Q: What chemical problem does this site pose? The target is a helix-turn-helix protein from Seleniivibrio, and the binder is a nanobody.

A: The site is mixed. Target helices offer greasy side chains such as Leu6, Leu31, Ile35 and Leu56, but acidic Glu34, Glu51 and Glu52 sit among them. Beside the helices lies a loop around target Thr47, with Asp79 on a nearby strand. A binder has to cover grease and answer charge in one footprint.

Q: Here are the two chains, numbered sequentially from the first residue shown.
Target sequence: MNILFLRIVHIIMRKHNSYIDRKFFELSHQLIAEITNQQKFSRIDATFSIEETAALLHTTPANLAKWRCIGRGPRYRKDGGNVFYTAKDLQTYLNRIASKKPKY
Starting binder, the first baseline: EVQLVESGGGLVQPGGSLRLSCAASGFTFRIHIMAWFRQAPGKEREFVAESFVFGYERYGASVVGRFTMSRDDSKNTVYLQMNSLRAEDTAVYYCAAKQLGRARGPPSYWGQGTLVTVSS

Backbone model:
């Protein structure tokens, strides 16, 4: 469990006018890691819909759309008109926000 | 062996309530999106509700405000509380599951369905 990661999450929440319970973010990190590990064994890269990503980040599809517009949040991918997020991009995002001004 | 077993269907009067259950086994429940669909005679299967991780829920327009989905990861079970039932809610209700992280593709598993009849 990374307490520093949870502190960074709280800071990011203030910037986006939303609160993310530290417990939910910790569980999301664990779930993404578990899904990624299963995909390695199956050799299928995990891809998450907008709705799945919103749930994992404790936010909304509308907020994810705002983030995509203003260049914030996790890196997204497009296939045609379809937006999706990869496990790698979500992990990179979570690691990036964990590296900012940690507070305990 | 994967199983989704719905229960709780039956006959109810308009304005009444029913609670459906779906017991799941044979897969890692907590990494799946759980959903309810319904199919009325002669109609296409219709999305009713889904439950993501952490209690996030989404509802079909025809049931929002009347139906409530809930999820108990410790019991591998989802529920559908149906209130203010109408005749047009008469259908076979199906439980479905799709693993998180498979953004494209249909649900992986379906139950056999449970019949709900709303009539006076």
């Amino acid at each position: 469990m990374n307490i520093l990661f949870l502190r960074i999450v709280h800071i990011i929440m203030r910037k986006h006018n939303s609160y993310i319970d530290r417990k939910f973010f910790e569980l999301s990190h664990q779930l993404i890691a578990e899904i990624t590990n299963q995909q390695k064994f199956s050799r299928i890269d995990a891809t998450f819909s907008i709705e799945e990503t919103a749930a994992l980040l404790h936010t909304t599809p509308a907020n994810l759309a705002k983030w995509r517009c203003i260049g914030r949040g996790p890196r997204y991918r497009k296939d045609g008109g379809n937006v999706f997020y990869t496990a790698k991009d979500l992990q990179t995002y979570l690691n990036r926000i964990a590296s900012k001004k940690p507070k305990y | 062996e994967v199983q989704l077993v719905e229960s709780g269907g039956g006959l109810v009067q308009p304005g009444g309530s029913l609670r459906l259950s779906c017991a799941a086994s044979g897969f890692t429940f907590r990494i799946h999106i759980m959903a309810w669909f319904r199919q009325a005679p002669g109609k296409e299967r219709e999305f009713v509700a889904e439950s993501f991780v952490f209690g996030y829920e989404r509802y079909g327009a025809s049931v929002v405000g009347r139906f409530t989905m809930s999820r108990d990861d410790s019991k591998n079970t989802v529920y559908l509380q149906m209130n203010s039932l109408r005749a047009e809610d008469t259908a076979v209700y199906y439980c479905a599951a799709k693993q998180l992280g498979r953004a494209r593709g249909p649900p992986s598993y379906w139950g056999q369905g449970t019949l709900v009849t709303v009539s006076s």

A: Every replacement below is in the binder. The structures, and the effects on binding read from them, are a prediction model's plausible guesses; nothing here has been measured.

Q: The first step pairs p.Arg30Phe in CDR1 with p.Gly105Glu in CDR3. What do the old residues do?

A: Arg30 packs on target Leu31 and forms a salt bridge with target Glu34, while Gly105 has no steady target contact. The pair is predicted to stabilize the complex and becomes the baseline. Phe30 now packs on target Met1, Leu6 and Leu31; Glu105 only grazes target Ile44. An aromatic ring probably suits this greasy patch better than a charged chain, though the two replacements are not separated.

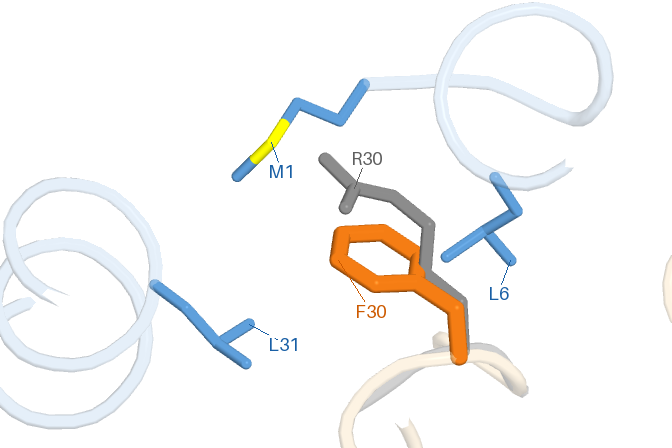
Binder p.Arg30Phe, old side chain gray and new one orange, with target Met1, Leu6 and Leu31 in blue. In every panel, a dashed line is a polar contact in that particular model; only those that persist from model to model count as bonds in the text.

Q: What about p.Arg104Tyr in CDR3? Arg104 forms a salt bridge with target Asp79 and packs on target Asn82.

A: It is predicted to destabilize the complex strongly, so the baseline stands. The model no longer settles on a trustworthy placement, which leaves no new contacts to read. The likely reason is charge: tyrosine cannot replace arginine's salt bridge to Asp79.

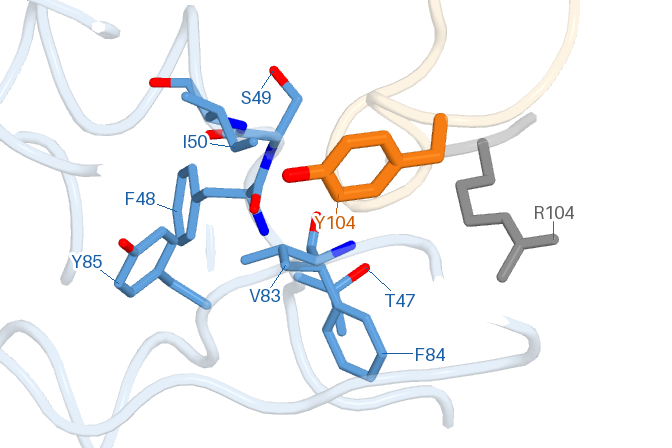
Binder p.Arg104Tyr, with target residues Thr47 to Tyr85 nearby, including Phe48 and Phe84.

Q: Next, p.Gly101Phe in CDR3. How does the glycine contribute?

A: Through its backbone, which hydrogen-bonds to target Gln39 and pairs with the backbone of target Thr47. The replacement is predicted to be highly deleterious and is dropped, with the binding pose itself now uncertain. A large side chain probably crowds a spot where glycine brings none.

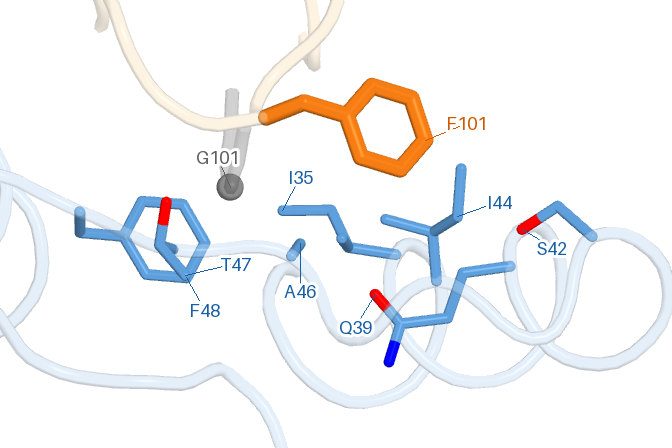
Binder p.Gly101Phe, with target Ile35, Gln39, Ser42, Ile44, Ala46, Thr47 and Phe48.

Q: Two CDR3 replacements come together here: p.Leu100Ile and p.Arg104Asn. Leu100 packs on target Ile35 and Glu52; Arg104 holds its salt bridge to Asp79.

A: The pair underperforms the baseline in silico by a wide margin and is not kept. No dependable pose emerges. Asparagine is neutral, so losing the charge pairing with Asp79 is a plausible cause, but the share due to Leu100Ile stays unknown.

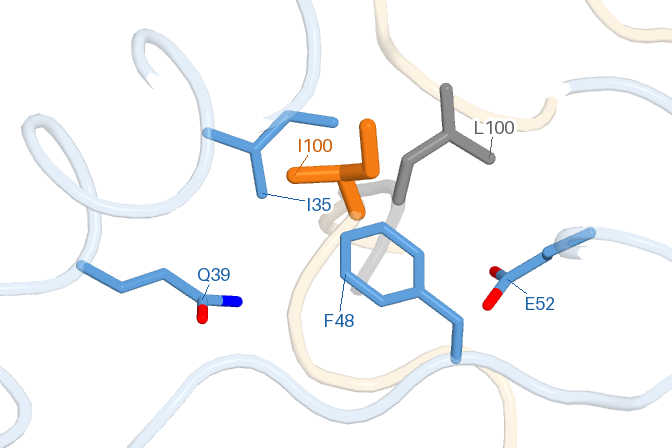
Binder p.Leu100Ile, with target Ile35, Gln39, Phe48 and Glu52.

Q: Then p.Thr28Leu in CDR1, where the threonine makes only a glancing contact with target Gln38?

A: It is predicted to be strongly deleterious, and the baseline keeps Thr28. The model loses its grip on how the chains dock. So slight a contact does not explain so large a drop; swapping a polar side chain for a greasy one is the only obvious change.

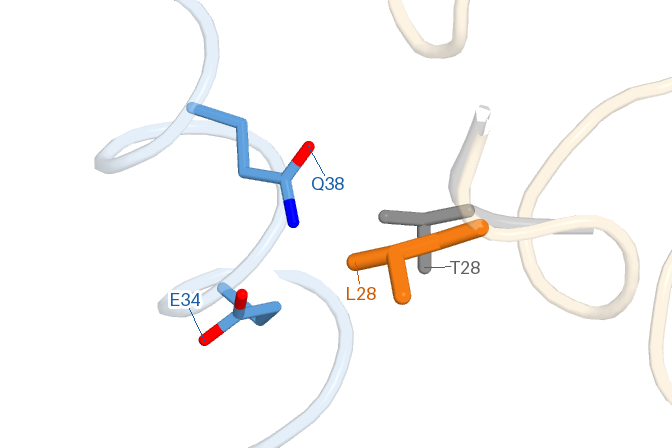
Binder p.Thr28Leu, with target Glu34 and Gln38.

Q: Another CDR3 pair: p.Gln99His with p.Ala103Arg. What is at stake?

A: Gln99 lightly touches target Ile35, Gln38 and Gln39. Ala103 does more, hydrogen-bonding through its backbone to target Thr47 and packing on Thr47, Phe48 and Ser49. Together the replacements are predicted to destabilize the complex severely, and they are discarded without a reliable pose. Arginine's bulk and charge may not fit where small alanine lies against the loop, but the pair does not isolate either change.

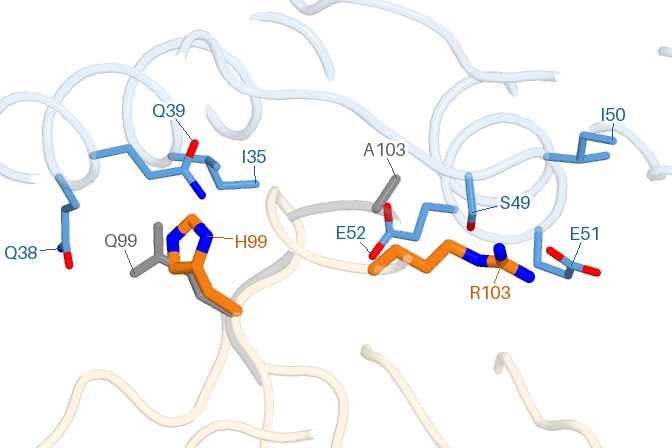
Binder p.Ala103Arg and p.Gln99His, with target Ile35, Gln38, Gln39 and Ser49 to Glu52.

Q: Now p.Phe30Leu in CDR1 and p.Phe54Asp in CDR2. The first ring packs on target Met1, Leu6 and Leu31; the second on target Val9, Met13, Phe24, Ser28, Ala55 and Leu56.

A: The double replacement falls far below the baseline in the predictions, and both phenylalanines remain. The docking is left unresolved. A charged aspartate is a poor match for the mostly greasy surroundings of Phe54, which may be the main fault, though Phe30Leu could also contribute.

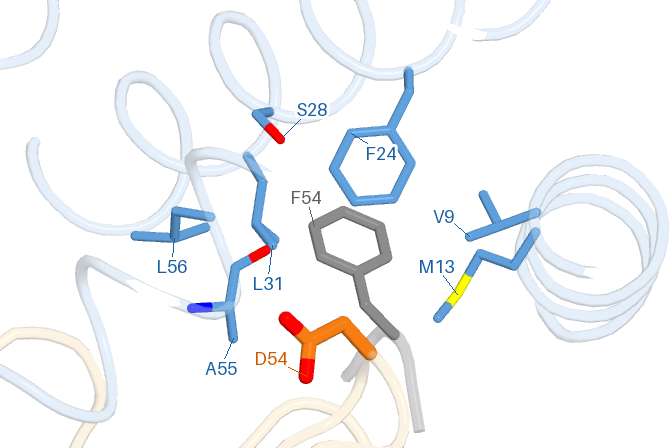
Binder p.Phe54Asp, with target Val9, Met13, Phe24, Ser28, Leu31, Ala55 and Leu56.

Q: What if p.Thr28Leu and p.Arg104Tyr are combined? The old residues are the ones that graze Gln38 and pair with Asp79 on the target.

A: The combination is predicted to be severely deleterious, and the baseline does not move. Again the model finds no firm arrangement. Each replacement fares just as poorly alone, so neither rescues the other; the lost charge at 104 remains a likely contributor.

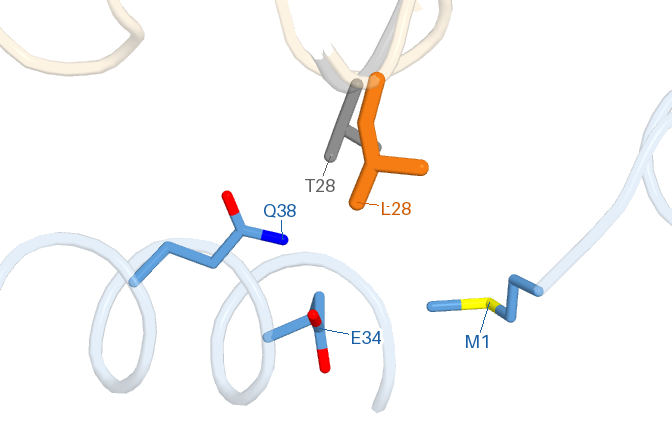
Binder p.Thr28Leu, with target Met1, Glu34 and Gln38.

Q: In CDR2, p.Phe52Ile. Phe52 packs on target Glu51, Glu52 and Ala55.

A: This replacement outperforms the baseline in silico and is carried forward. Ile52 packs on the same three residues. Nearby, binder Val53 gains contact with target Ala55, while binder Phe54 gives up Met13. A smaller greasy side chain may simply fit better here, but the contacts change too little to prove it.

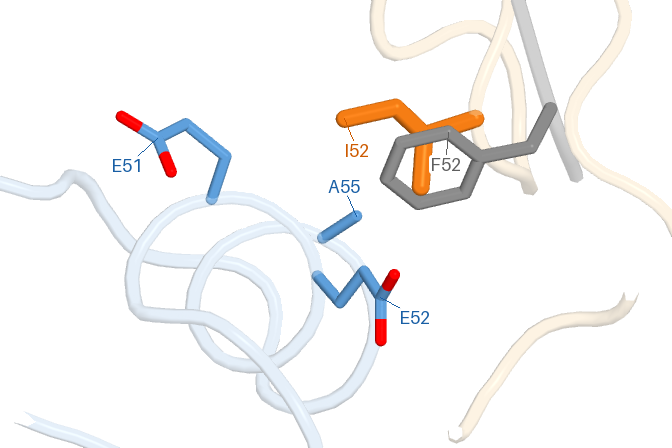
Binder p.Phe52Ile, with target Glu51, Glu52 and Ala55.

Q: Position 52 can also be made polar: p.Ile52His, replacing the isoleucine that now packs on Glu51, Glu52 and Ala55.

A: It is predicted to destabilize the complex, plainly though not drastically, so Ile52 stays. His52 keeps only target Glu51. Elsewhere, binder Gln99 gains a hydrogen bond to target Gln38, but binder Phe30 loses Leu31 and Val53 loses Ala55. Less greasy packing is the likely cost.

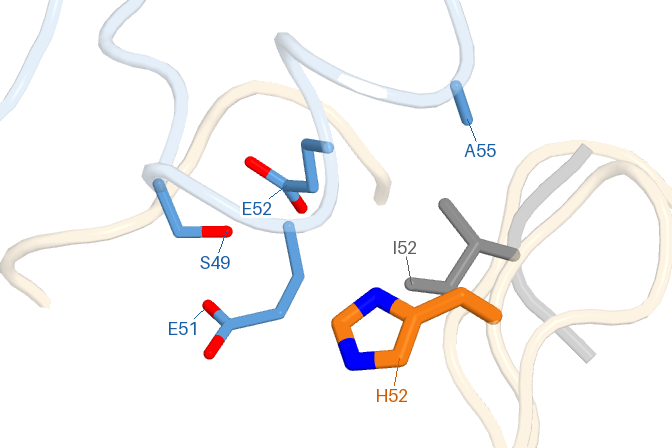
Binder p.Ile52His, with target Ser49, Glu51, Glu52 and Ala55.

Q: Back to CDR3 for p.Gly101Asn. The glycine's backbone bonds to target Gln39 and Glu52 and pairs with Thr47.

A: The replacement is predicted to be sharply destabilizing and is rejected, with no convincing pose. Asparagine is polar and phenylalanine is greasy, yet both fail at 101. That suggests the trouble is having a side chain there at all, whatever its polarity.

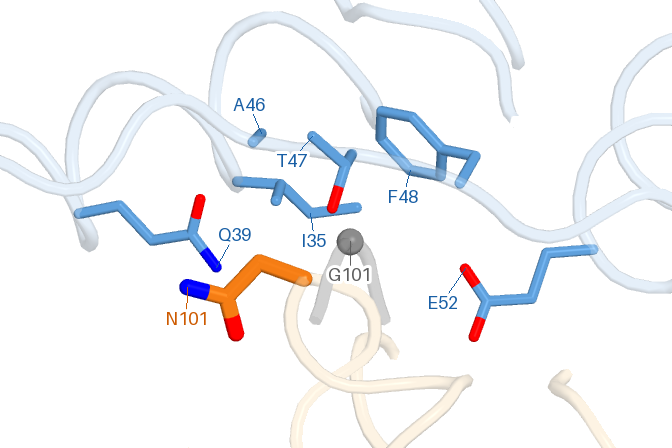
Binder p.Gly101Asn, with target Ile35, Gln39, Ala46, Thr47, Phe48 and Glu52.

Q: And p.Ile33Asn in CDR1, where the isoleucine packs on target Glu52?

A: It is predicted to be beneficial and sets a new baseline. Asn33 makes a hydrogen bond to Glu52, a more natural partner for an acid than a greasy chain. The neighbors shift too: binder Phe30 moves from target Leu31 to Arg7 and His10, and binder Ile31 trades Leu31 and Ile35 for Leu6.

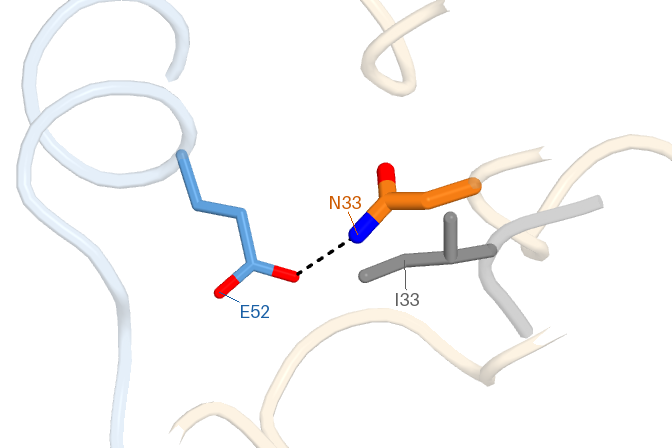
Binder p.Ile33Asn, with target Glu52.

Q: Does p.Ile52His behave differently on this new baseline, where Ile52 packs on target Glu51 and Glu52?

A: It is predicted to be deleterious here as well, by a much larger margin, and Ile52 is retained. This time the pose is not dependable. Histidine's greater polarity remains a reasonable explanation for the direction, but not for the bigger drop.

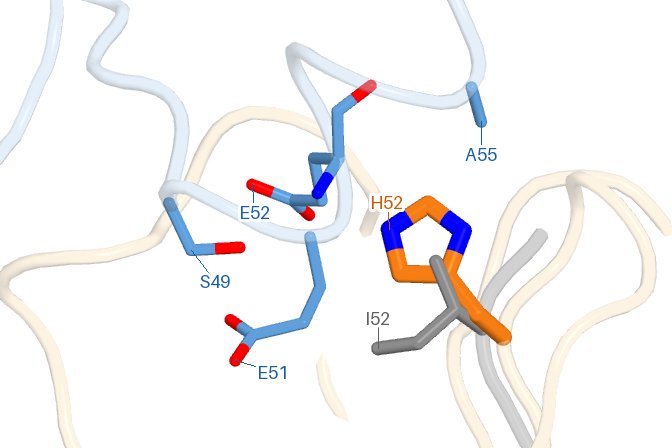
Binder p.Ile52His on the Asn33 background, with target Ser49, Glu51, Glu52 and Ala55.

Q: A subtler one: p.Ile31Val in CDR1. Ile31 packs on target Met1 and Leu6.

A: The valine version underperforms badly in silico, and Ile31 stays. The model cannot place the complex with assurance. Valine is slightly smaller and may fill the greasy contact less well, yet that modest loss hardly accounts for so large an effect.

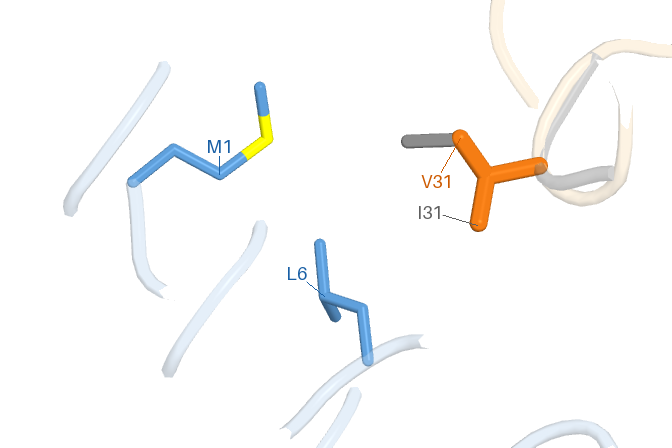
Binder p.Ile31Val, with target Met1 and Leu6.

Q: What about p.Met34Ile in CDR1 together with p.Pro107Phe in CDR3, two positions without steady target contacts?

A: The pair is predicted to stabilize the complex and joins the baseline. Neither new residue touches the target steadily, so the interface contacts do not explain the gain. An indirect effect within the nanobody is possible, and the two contributions are not separated.

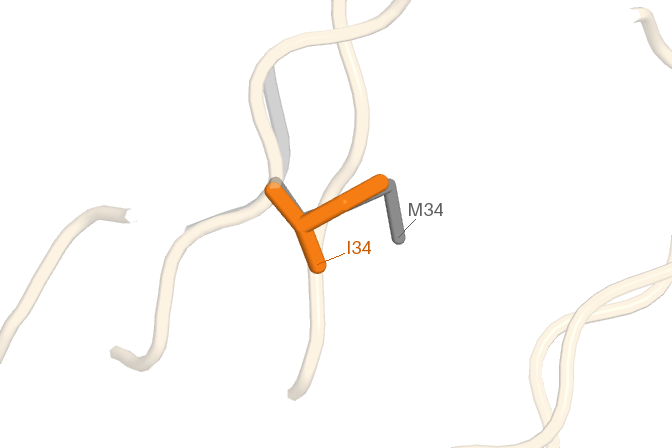
Binder p.Met34Ile, with no target residue close enough to be drawn.

Q: Next come p.Ile52Phe and p.Ala103Pro. Ile52 packs on target Glu51 and Glu52; Ala103 bonds through its backbone to Thr47 and packs on Thr47, Phe48 and Ser49.

A: Together they are predicted to be strongly deleterious, and the baseline is unchanged. The pose becomes unreliable. Proline lacks a backbone N–H, which may weaken the bonding to Thr47, but Phe52 could share the blame.

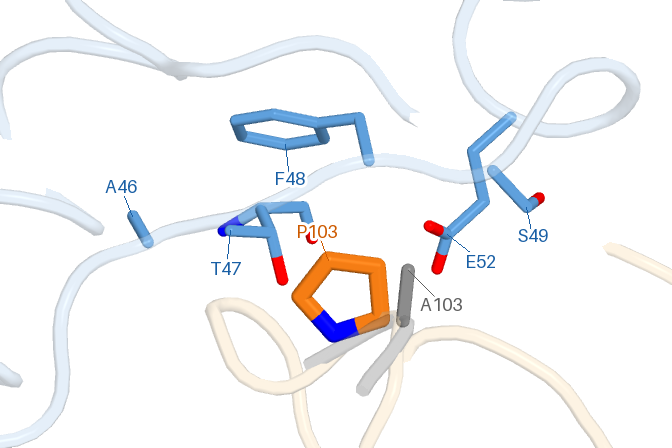
Binder p.Ala103Pro, with target Ala46, Thr47, Phe48, Ser49 and Glu52.

Q: Which design ranks best overall?

A: The baseline carrying Phe30, Asn33, Ile34, Ile52, Glu105 and Phe107. It is predicted to be far better than the starting binder, with moderate confidence in its interface.
Best design: EVQLVESGGGLVQPGGSLRLSCAASGFTFFIHNIAWFRQAPGKEREFVAESIVFGYERYGASVVGRFTMSRDDSKNTVYLQMNSLRAEDTAVYYCAAKQLGRAREPFSYWGQGTLVTVSS

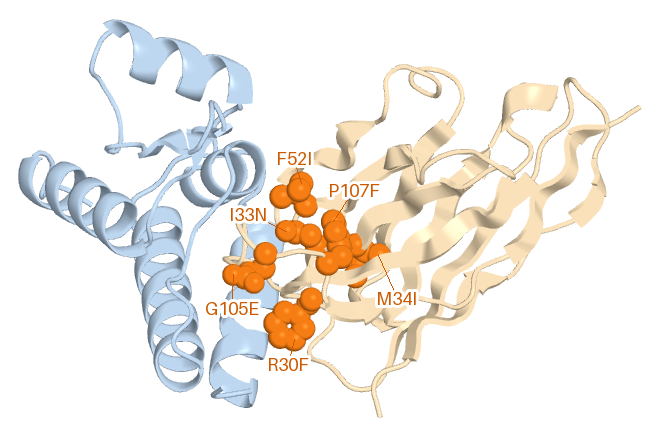
The whole final complex, target pale blue and binder pale orange, with the side chains that differ from the start as orange spheres.

Q: So what does this target want from a binder?

A: The predictions favor greasy side chains at 30, 31, 52 and 54. Phe30 and Phe54 cover helix residues such as Leu6, His10 and Met13, and Ile52 suits its place better than histidine, and probably better than phenylalanine. Asn33 answers Glu52 with a hydrogen bond. In CDR3, Leu100 packs among target Leu31, Ile35 and Leu56, though its own test was shared. Position 101 should stay glycine, and 103 is best left as alanine, with the doubt that both of its replacements came in pairs. Position 104 needs a positive charge for Asp79. Avoid leucine at 28, even though the contacts do not say why, and be wary of acid at 54. The value of Glu105, Ile34 and Phe107 individually remains open.